Reshaping an antibody against an ASCH domain protein

The target is an ASCH domain-containing protein from Pseudomonadota. Its binding site consists mostly of loops, one largely acidic and another bearing arginines and a histidine.

Target: MPLKVIQFWSYSTGDNTLLERVLAGKKRAIVSRLHSQRPGTIDPRHFSVGEEAMVQDAQQRLRGRIRVTDIYQAAFAAIPEKLWQAEGCCDAEHLQAVMRHGWPDELLDEDYVFLAMHFELVEVISD

Starting antibody Fv: VH: DVKLVESGGGLVKPGGSLKLSCAASGFTISSYHMSWVRQTPEKRLEWVAIINKSDGRTYYSDSVKGRFTISRDNAKNTLYLQMSSLKSEDTAMYYCTRLGSFLDSGRALDYWGQGTSVTVSS VL: DIQMTQSPASLSASVGETVTITCRASGNIDGGLAWYQQKQGKSPQLLVYNANNLADGVPSRFSGSGSGTQYSLKINSLQPEDFGSYYCQHTDGARRTFGGGTKLEIK

The two are predicted to dock like this:
């Protein structure tokens, strides 16, 4: 069974900035919508804690391997410290702003629930 | 009990303006996302606009963006739709609607008013 | 935007029959789907939310199902008061489009 492949780049830009943050250990989690999964988004419900996955850049090159360490639902109004730290944010409000920017059509409010997936970098694939 | 009552509809010429009102009772309007939905003469339902309960951010369908403005007056517990540059395609029954909470109703439109009719005709 | 394709556009059935109305989304909406009933001369009313949860006061002969891009509303033992139109809507985010509707006529 091949490992799942994850893309940490923006579909619309082909930008590898998020991937490079993952490979540098500066981004160790993702947030995902609880419902409706769009192309190019990661669905934490398809993973299990302890599962490994390959990481691909916008040019479809394999760049690393991660291991899932935690999957849970979180509230927009009560973002856990471990989550905004793992996203490389300086506080919960910073991650909220990142989410508003990334999901401009989402109705984010105090009862909004989303998925969080934490991971650790196992291997960086060198050029 | 929850009640939404629309008013302000009527006959208007193309290029004209009209302001719809929706008086809410039985709940505090600022505690819910509120929306306008319209039903065309062909009986299609189209979302028009949403106003976010938390920050008042507004969202518009592409067909009305730049021409319509959703707003609210929390002191009067009233939702508004200011319509400008009206076109014949805007002819519809306009419903004031409330989005249910994320956890309770999945943000479905849990209450609808009776509607107010808008006709845009030469 | 996600497009909602609803079928059939119209349907005739007898009291006591079971009918099924379907709705297909152009992208995965993963259960973020509502069904509305509109009786003649009335505004729409919520029947089902999150694909399979009945709204308060909705008779148990109604049921919703589906996941991913395919969803159905089933009406068991059709009653005279079920006559009217039915609409699906995806409820994910602000840009929440409706299906084209199904007119249900009792024979």
């Amino acid at each position: 069974m091949p490992l799942k492949v994850i893309q940490f780049w923006s579909y619309s830009t082909g930008d590898n900035t998020l991937l490079e943050r993952v490979l540098a250990g500066k981004k160790r989690a993702i947030v995902s919508r609880l419902h409706s999964q769009r192309p190019g988004t990661i669905d934490p419900r398809h993973f299990s804690v302890g599962e490994e996955a390959m990481v691909q850049d916008a040019q479809q090159r394999l760049r690393g391997r991660i291991r899932v360490t935690d999957i849970y639902q979180a509230a927009f109004a009560a973002i856990p410290e471990k989550l905004w730290q793992a996203e490389g944010c300086c506080d919960a409000e910073h991650l909220q702003a990142v989410m508003r920017h990334g999901w401009p059509d989402e109705l984010l409010d105090e009862d909004y629930v989303f998925l969080a997936m934490h991971f650790e970098l196992v291997e960086v694939i060198s050029d | 009990d929850v009640k939404l009552v629309e008013s302000g509809g009527g006959l208007v010429k193309p290029g004209g303006s009209l302001k719809l009102s929706c008086a809410a009772s039985g709940f505090t309007i600022s505690s819910y996302h509120m929306s306008w939905v319209r039903q065309t003469p062909e009986k299609r339902l189209e979302w028009v606009a949403i106003i976010n309960k938390s920050d008042g951010r507004t969202y518009y369908s592409d067909s009305v963006k730049g021409r319509f403005t959703i707003s609210r007056d929390n002191a009067k517990n009233t939702l508004y739709l200011q319509m400008s540059s009206l076109k014949s395609e805007d002819t519809a029954m306009y419903y004031c609607t409330r989005l249910g909470s994320f956890l309770d109703s999945g943000r479905a439109l849990d209450y609808w008013g009776q509607g107010t009719s808008v006709t845009v005709s030469s | 935007d996600i497009q909602m394709t609803q079928s059939p556009a119209s349907l005739s059935a007898s009291v006591g029959e079971t009918v099924t109305i379907t709705c297909r989304a152009s992208g995965n909406i993963d259960g973020g789907l509502a069904w509305y009933q509109q009786k003649q001369g009335k505004s729409p009313q919520l029947l089902v939310y999150n694909a399979n949860n009945l709204a308060d006061g909705v008779p148990s002969r109604f049921s919703g199902s589906g996941s991913g891009t395919q969803y159905s509303l089933k009406i068991n033992s059709l009653q005279p008061e079920d006559f009217g139109s039915y609409y699906c809507q995806h409820t994910d985010g602000a840009r929440r489009t409706f299906g084209g509707g199904t007119k249900l006529e009792i024979k």

Numbering is sequential along each chain, and residues not marked heavy-chain or light-chain belong to the target. All structures and effects on binding come from computation, not experiment. Each mutant is built on and compared with the baseline, the best design so far.

Problem. Light-chain Gly93 grazes Asp105, Glu106 and Leu107. Is complex formation favoured or disfavoured by Gly93Ala?

Solution. Disfavoured, in the prediction. Alanine grazes only Asp105. Glycine's small size or flexibility may help this loop settle against the target.

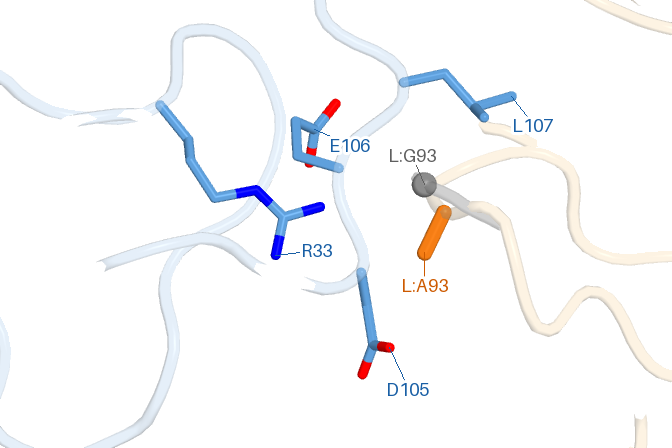
Light-chain Gly93Ala near Arg33 and Asp105 to Leu107, with the old side chain gray, the new orange and target residues blue. Throughout, dashed lines are the polar contacts of just the one model drawn; the text counts only contacts that most of the models share.

Problem. Light-chain Ile29 brushes His35 and Ser36. Which direction does predicted affinity move with Ile29Ala?

Solution. Upward, and this mutant becomes the baseline. Alanine makes no steady contact, light-chain Asp30 loses His35 and Arg45, and light-chain Asp92 loses its hydrogen bond to Ser36. These losses leave the gain unexplained.

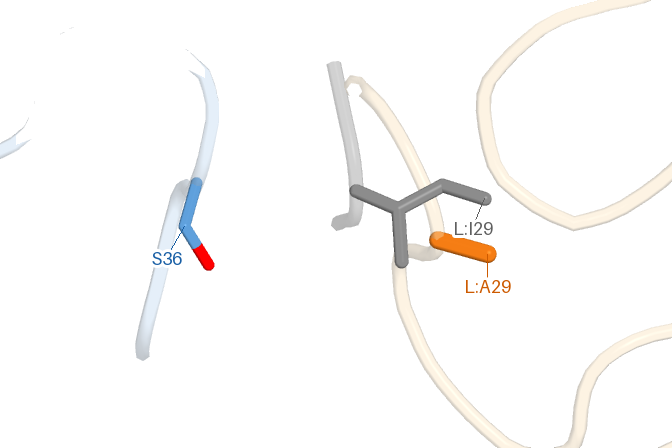
Light-chain Ile29Ala beside Ser36.

Problem. Light-chain Gly31 just reaches His35. Does Gly31Asp bring about stronger binding?

Solution. No; modelled binding roughly matches the baseline, which stays. The aspartate has no lasting partner, although light-chain Asp30 regains its salt bridge with Arg45.

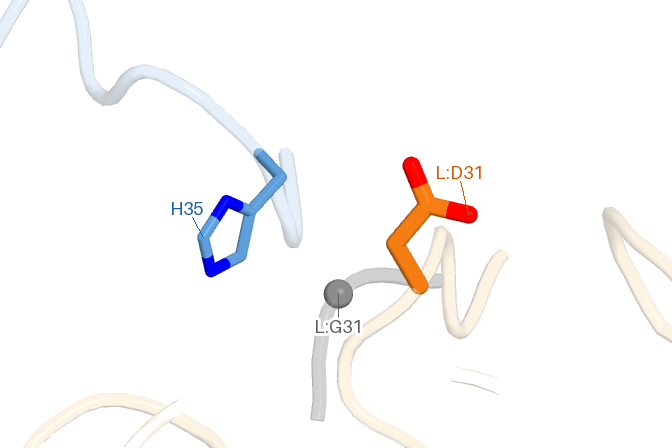
Light-chain Gly31Asp beside His35.

Problem. Heavy-chain Phe102 rests against Leu34, His35, Asp111, Tyr112 and Val113, while light-chain Asn28 skims Gln37. Do heavy-chain Phe102Arg + light-chain Asn28Ser favour complex formation?

Solution. They do, by prediction, and both are carried forward. The arginine only grazes Asp111, the serine still skims Gln37, and heavy-chain Arg57 now lies against Arg100. A positive charge may suit the acidic loop, but neither replacement can be credited separately.

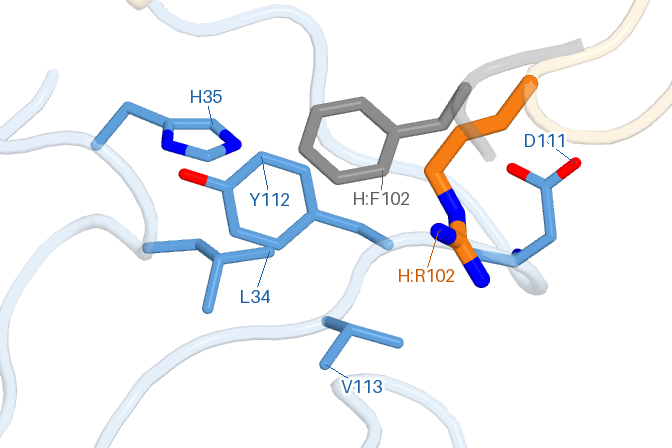
Heavy-chain Phe102Arg with Leu34, His35 and Asp111 to Val113.

Problem. Heavy-chain Ser54 touches Asp109 and hydrogen-bonds to Glu110. Heavy-chain Tyr59 covers Asp105 and Leu107 and hydrogen-bonds to the Glu106 backbone. Which way does affinity move with Ser54Gly + Tyr59Asp?

Solution. Steeply downward in the model, which cannot place the antibody reliably, so the pair is dropped. Swapping an aromatic ring for a negative charge beside an acidic loop is a plausible cause, though the glycine may contribute.

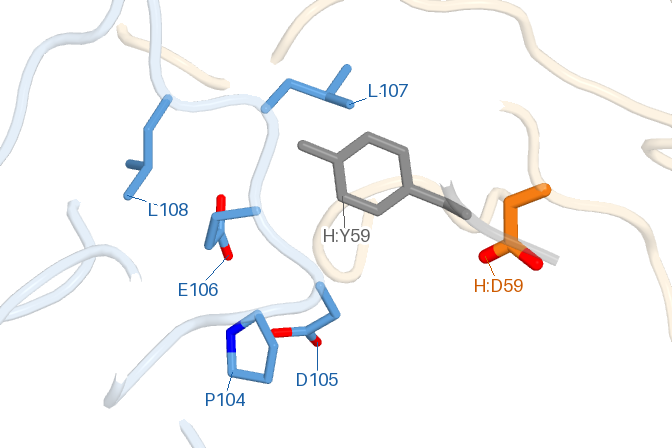
Heavy-chain Tyr59Asp with Pro104 to Leu108.

Problem. In the current baseline, light-chain Gly31 lightly touches His35 and Gln37. Does Gly31Asp strengthen binding here?

Solution. No; predicted binding is about level, and glycine stays. The aspartate again finds no steady partner. Light-chain Asp30 pairs with Arg33 but also nears the like-charged Glu106, effects that may cancel.

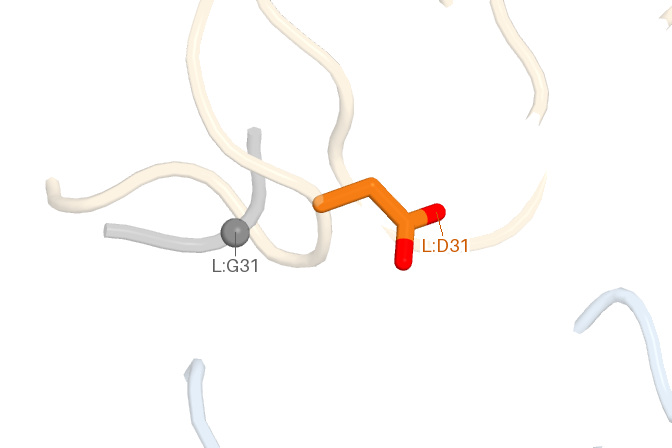
Light-chain Gly31Asp, with the old binder laid onto the new pose and no target residue near enough to draw.

Problem. Heavy-chain Ser54 contacts Asp109 and hydrogen-bonds to Glu110. Is complex formation favoured or disfavoured by Ser54Lys?

Solution. The calculation disfavours it, and serine stays. The lysine forms a salt bridge with Glu110, but heavy-chain Lys53 loses its own. The adjacent lysines probably compete for the same partner while repelling each other.

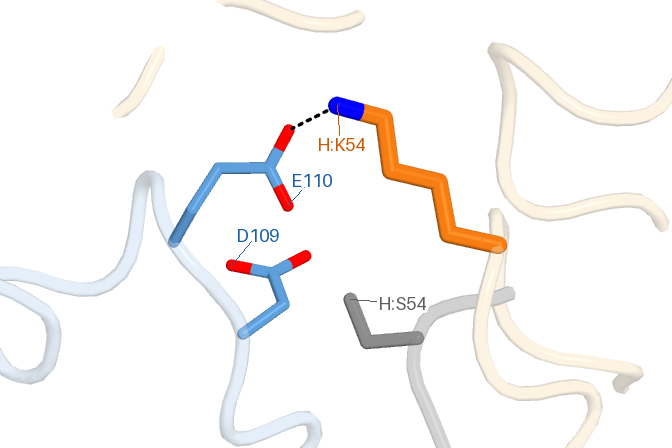
Heavy-chain Ser54Lys with Asp109 and Glu110.

Problem. Light-chain Gly32 has no stable contact with the target. Where does expected affinity go with Gly32Gln?

Solution. Upward, giving a new baseline. Glutamine settles against His35. Light-chain Asp30 gains a hydrogen bond to the Ser36 backbone and a salt bridge with Arg45, and heavy-chain Arg107 packs against Leu107. The added side chain seems to fill a gap and steady its loop.

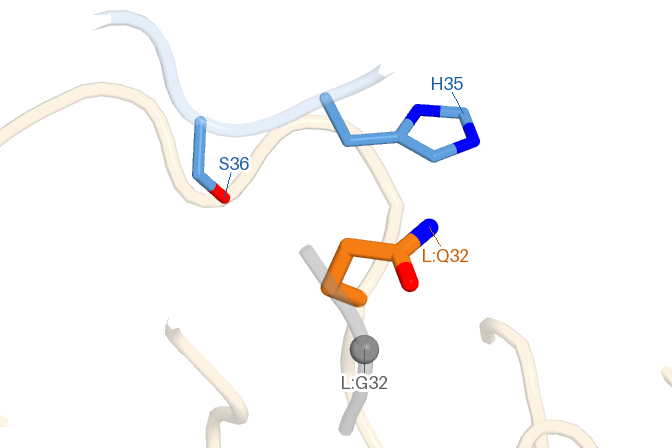
Light-chain Gly32Gln with His35 and Ser36.

Problem. Heavy-chain Arg107 leans on the target's Leu107 and hydrogen-bonds to its backbone. Does Arg107Thr yield stronger binding?

Solution. No; computed binding is much the same, and the baseline stands. Threonine makes no steady contact, and heavy-chain Ile50 and Lys53 lose Leu107 and Asp109 respectively. However, heavy-chain Arg102 leaves the Asp111 backbone to bond with that of Leu107, pair with Asp109 and touch Tyr112. One arginine apparently covers for the other.

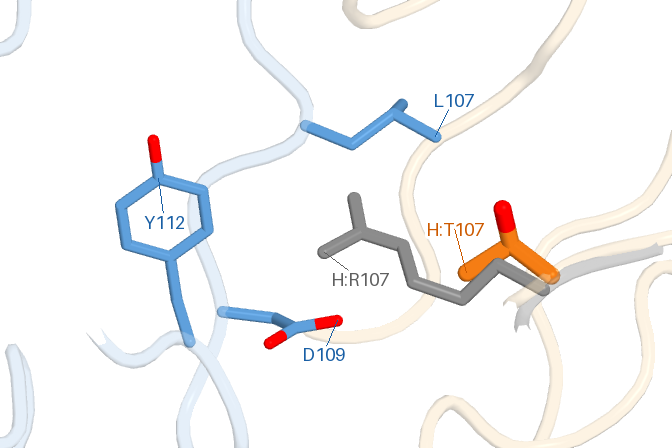
Heavy-chain Arg107Thr with the target's Leu107, Asp109 and Tyr112.

Problem. In the baseline, heavy-chain Arg102 hydrogen-bonds to the Asp111 backbone and touches Val113, while light-chain Asp92 forms salt bridges with Arg33 and Arg38. Do heavy-chain Arg102His + light-chain Asp92Glu favour or disfavour the complex?

Solution. They are predicted to disfavour it, and neither is kept. Histidine merely brushes Asp111, and glutamate retains only Arg38. Light-chain Asp30 switches its hydrogen bond from Ser36 to His35. Either histidine's shorter reach or glutamate's extra length could be responsible.

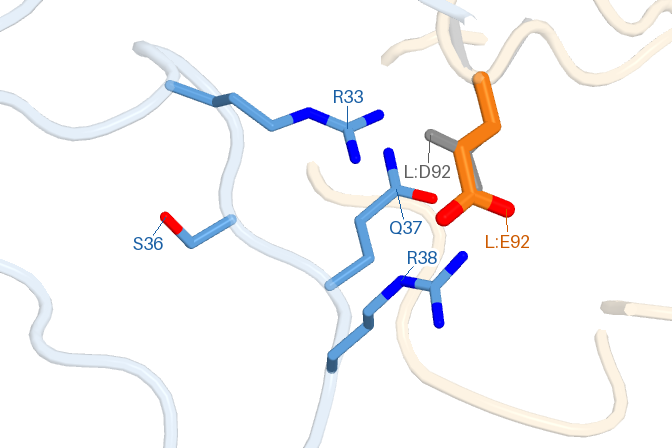
Light-chain Asp92Glu with Arg33 and Ser36 to Arg38.

Problem. Heavy-chain Asn52 hydrogen-bonds to the Leu108 backbone. Which direction does affinity move with Asn52Lys?

Solution. Downward, as modelled, so asparagine stays. Lysine preserves that bond, but heavy-chain Ser54 loses Asp109 and Glu110, and heavy-chain Asp55 loses its salt bridge with Arg100. The longer side chain likely displaces its neighbours.

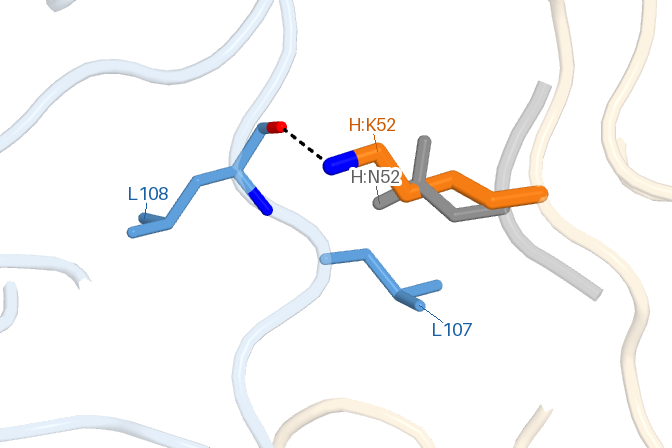
Heavy-chain Asn52Lys with Leu107 and Leu108.

Problem. Heavy-chain Ser54 still touches Asp109 and bonds with Glu110. Does Ser54Met bring about stronger binding?

Solution. No; predicted binding about equals the baseline, which is retained. Methionine lies against both acids without the hydrogen bond. Asp111 changes salt-bridge partner from heavy-chain Lys53 to heavy-chain Arg102, and light-chain Asp30 shifts its bond from Ser36 to His35. Since bulk is tolerated, lysine's problem here was probably its charge.

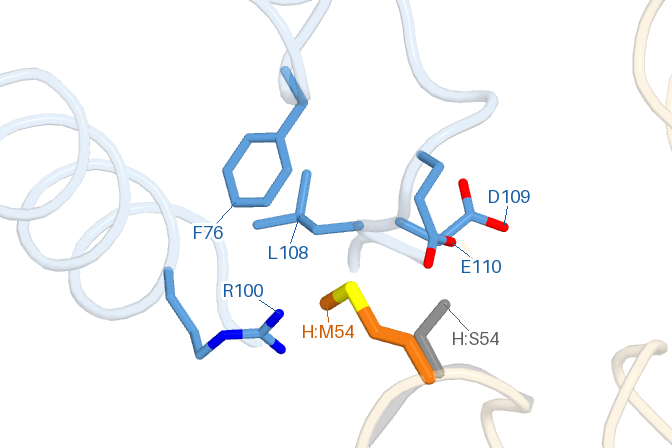
Heavy-chain Ser54Met with Phe76, Arg100 and Leu108 to Glu110.

Problem. Light-chain Asp30 touches His35, hydrogen-bonds to the Ser36 backbone and pairs with Arg45. Is complex formation favoured or disfavoured by Asp30Leu?

Solution. Disfavoured in the model, so aspartate remains. Leucine packs against His35 and Ser36 but can form neither polar link. Nonpolar contact seems a poor substitute on this basic patch.

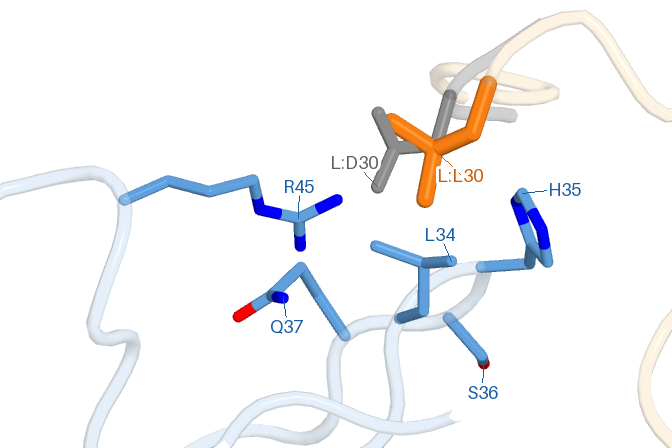
Light-chain Asp30Leu with Leu34 to Gln37 and Arg45.

Problem. Light-chain Asp30 engages His35, Ser36 and Arg45, and light-chain Asp92 pairs with Arg33 and Arg38. Which way does predicted affinity move with Asp30Ile + Asp92Leu?

Solution. Far downward, and the mutant is discarded. Both new side chains rest on His35, leaving those salt bridges broken. Light-chain Arg95 gains contact with Asp105, but heavy-chain Ile50 loses Leu107, and heavy-chain Lys53 and Ser54 lose Asp109. Removing both charges may unseat the wider interface, though each replacement's share is unknown.

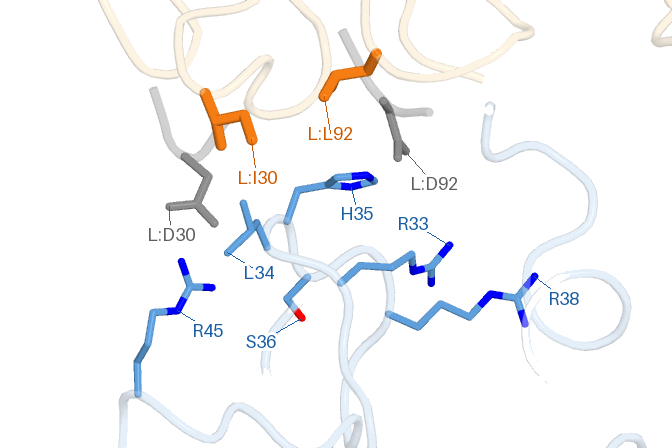
Light-chain Asp30Ile + Asp92Leu with Arg33 to Ser36, Arg38 and Arg45.

The best design carries heavy-chain Phe102Arg and light-chain Asn28Ser + Ile29Ala + Gly32Gln. It has a confidently modelled interface and is predicted to bind far better than the starting antibody.

Final design: VH: DVKLVESGGGLVKPGGSLKLSCAASGFTISSYHMSWVRQTPEKRLEWVAIINKSDGRTYYSDSVKGRFTISRDNAKNTLYLQMSSLKSEDTAMYYCTRLGSRLDSGRALDYWGQGTSVTVSS VL: DIQMTQSPASLSASVGETVTITCRASGSADGQLAWYQQKQGKSPQLLVYNANNLADGVPSRFSGSGSGTQYSLKINSLQPEDFGSYYCQHTDGARRTFGGGTKLEIK

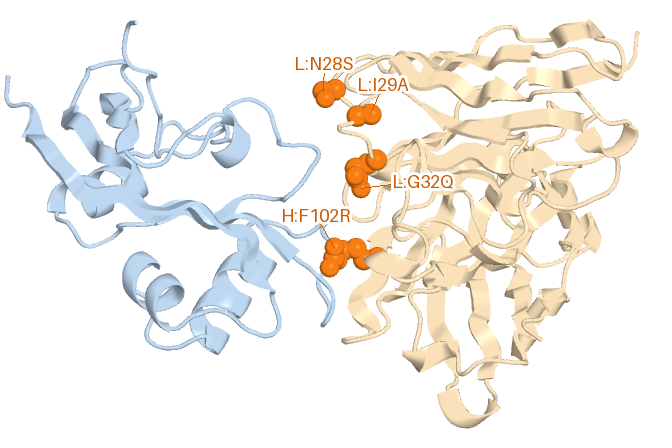
The final complex, with the target pale blue, the binder pale orange and the changed side chains as orange spheres.

Against the target's acidic loop, the predictions favour positive charges at heavy-chain 53 and probably 102, a compact asparagine at heavy-chain 52 and an uncharged residue at heavy-chain 54. Heavy-chain His33, Ile50 and Tyr59 and light-chain Ala94 pack around Leu107, while heavy-chain Asp55 pairs with Arg100, although only Tyr59 among these is varied, and never alone. Heavy-chain Arg107 appears replaceable.

Against the basic patch, the predictions favour aspartates at light-chain 30 and 92, with glutamine at light-chain 32 meeting His35. They also prefer small residues on the light chain, alanine at 29 and glycine at 93. They argue against exchanging those light-chain aspartates for hydrophobic residues, crowding extra lysines beside heavy-chain Lys53 and, less certainly, putting an acid at heavy-chain 59.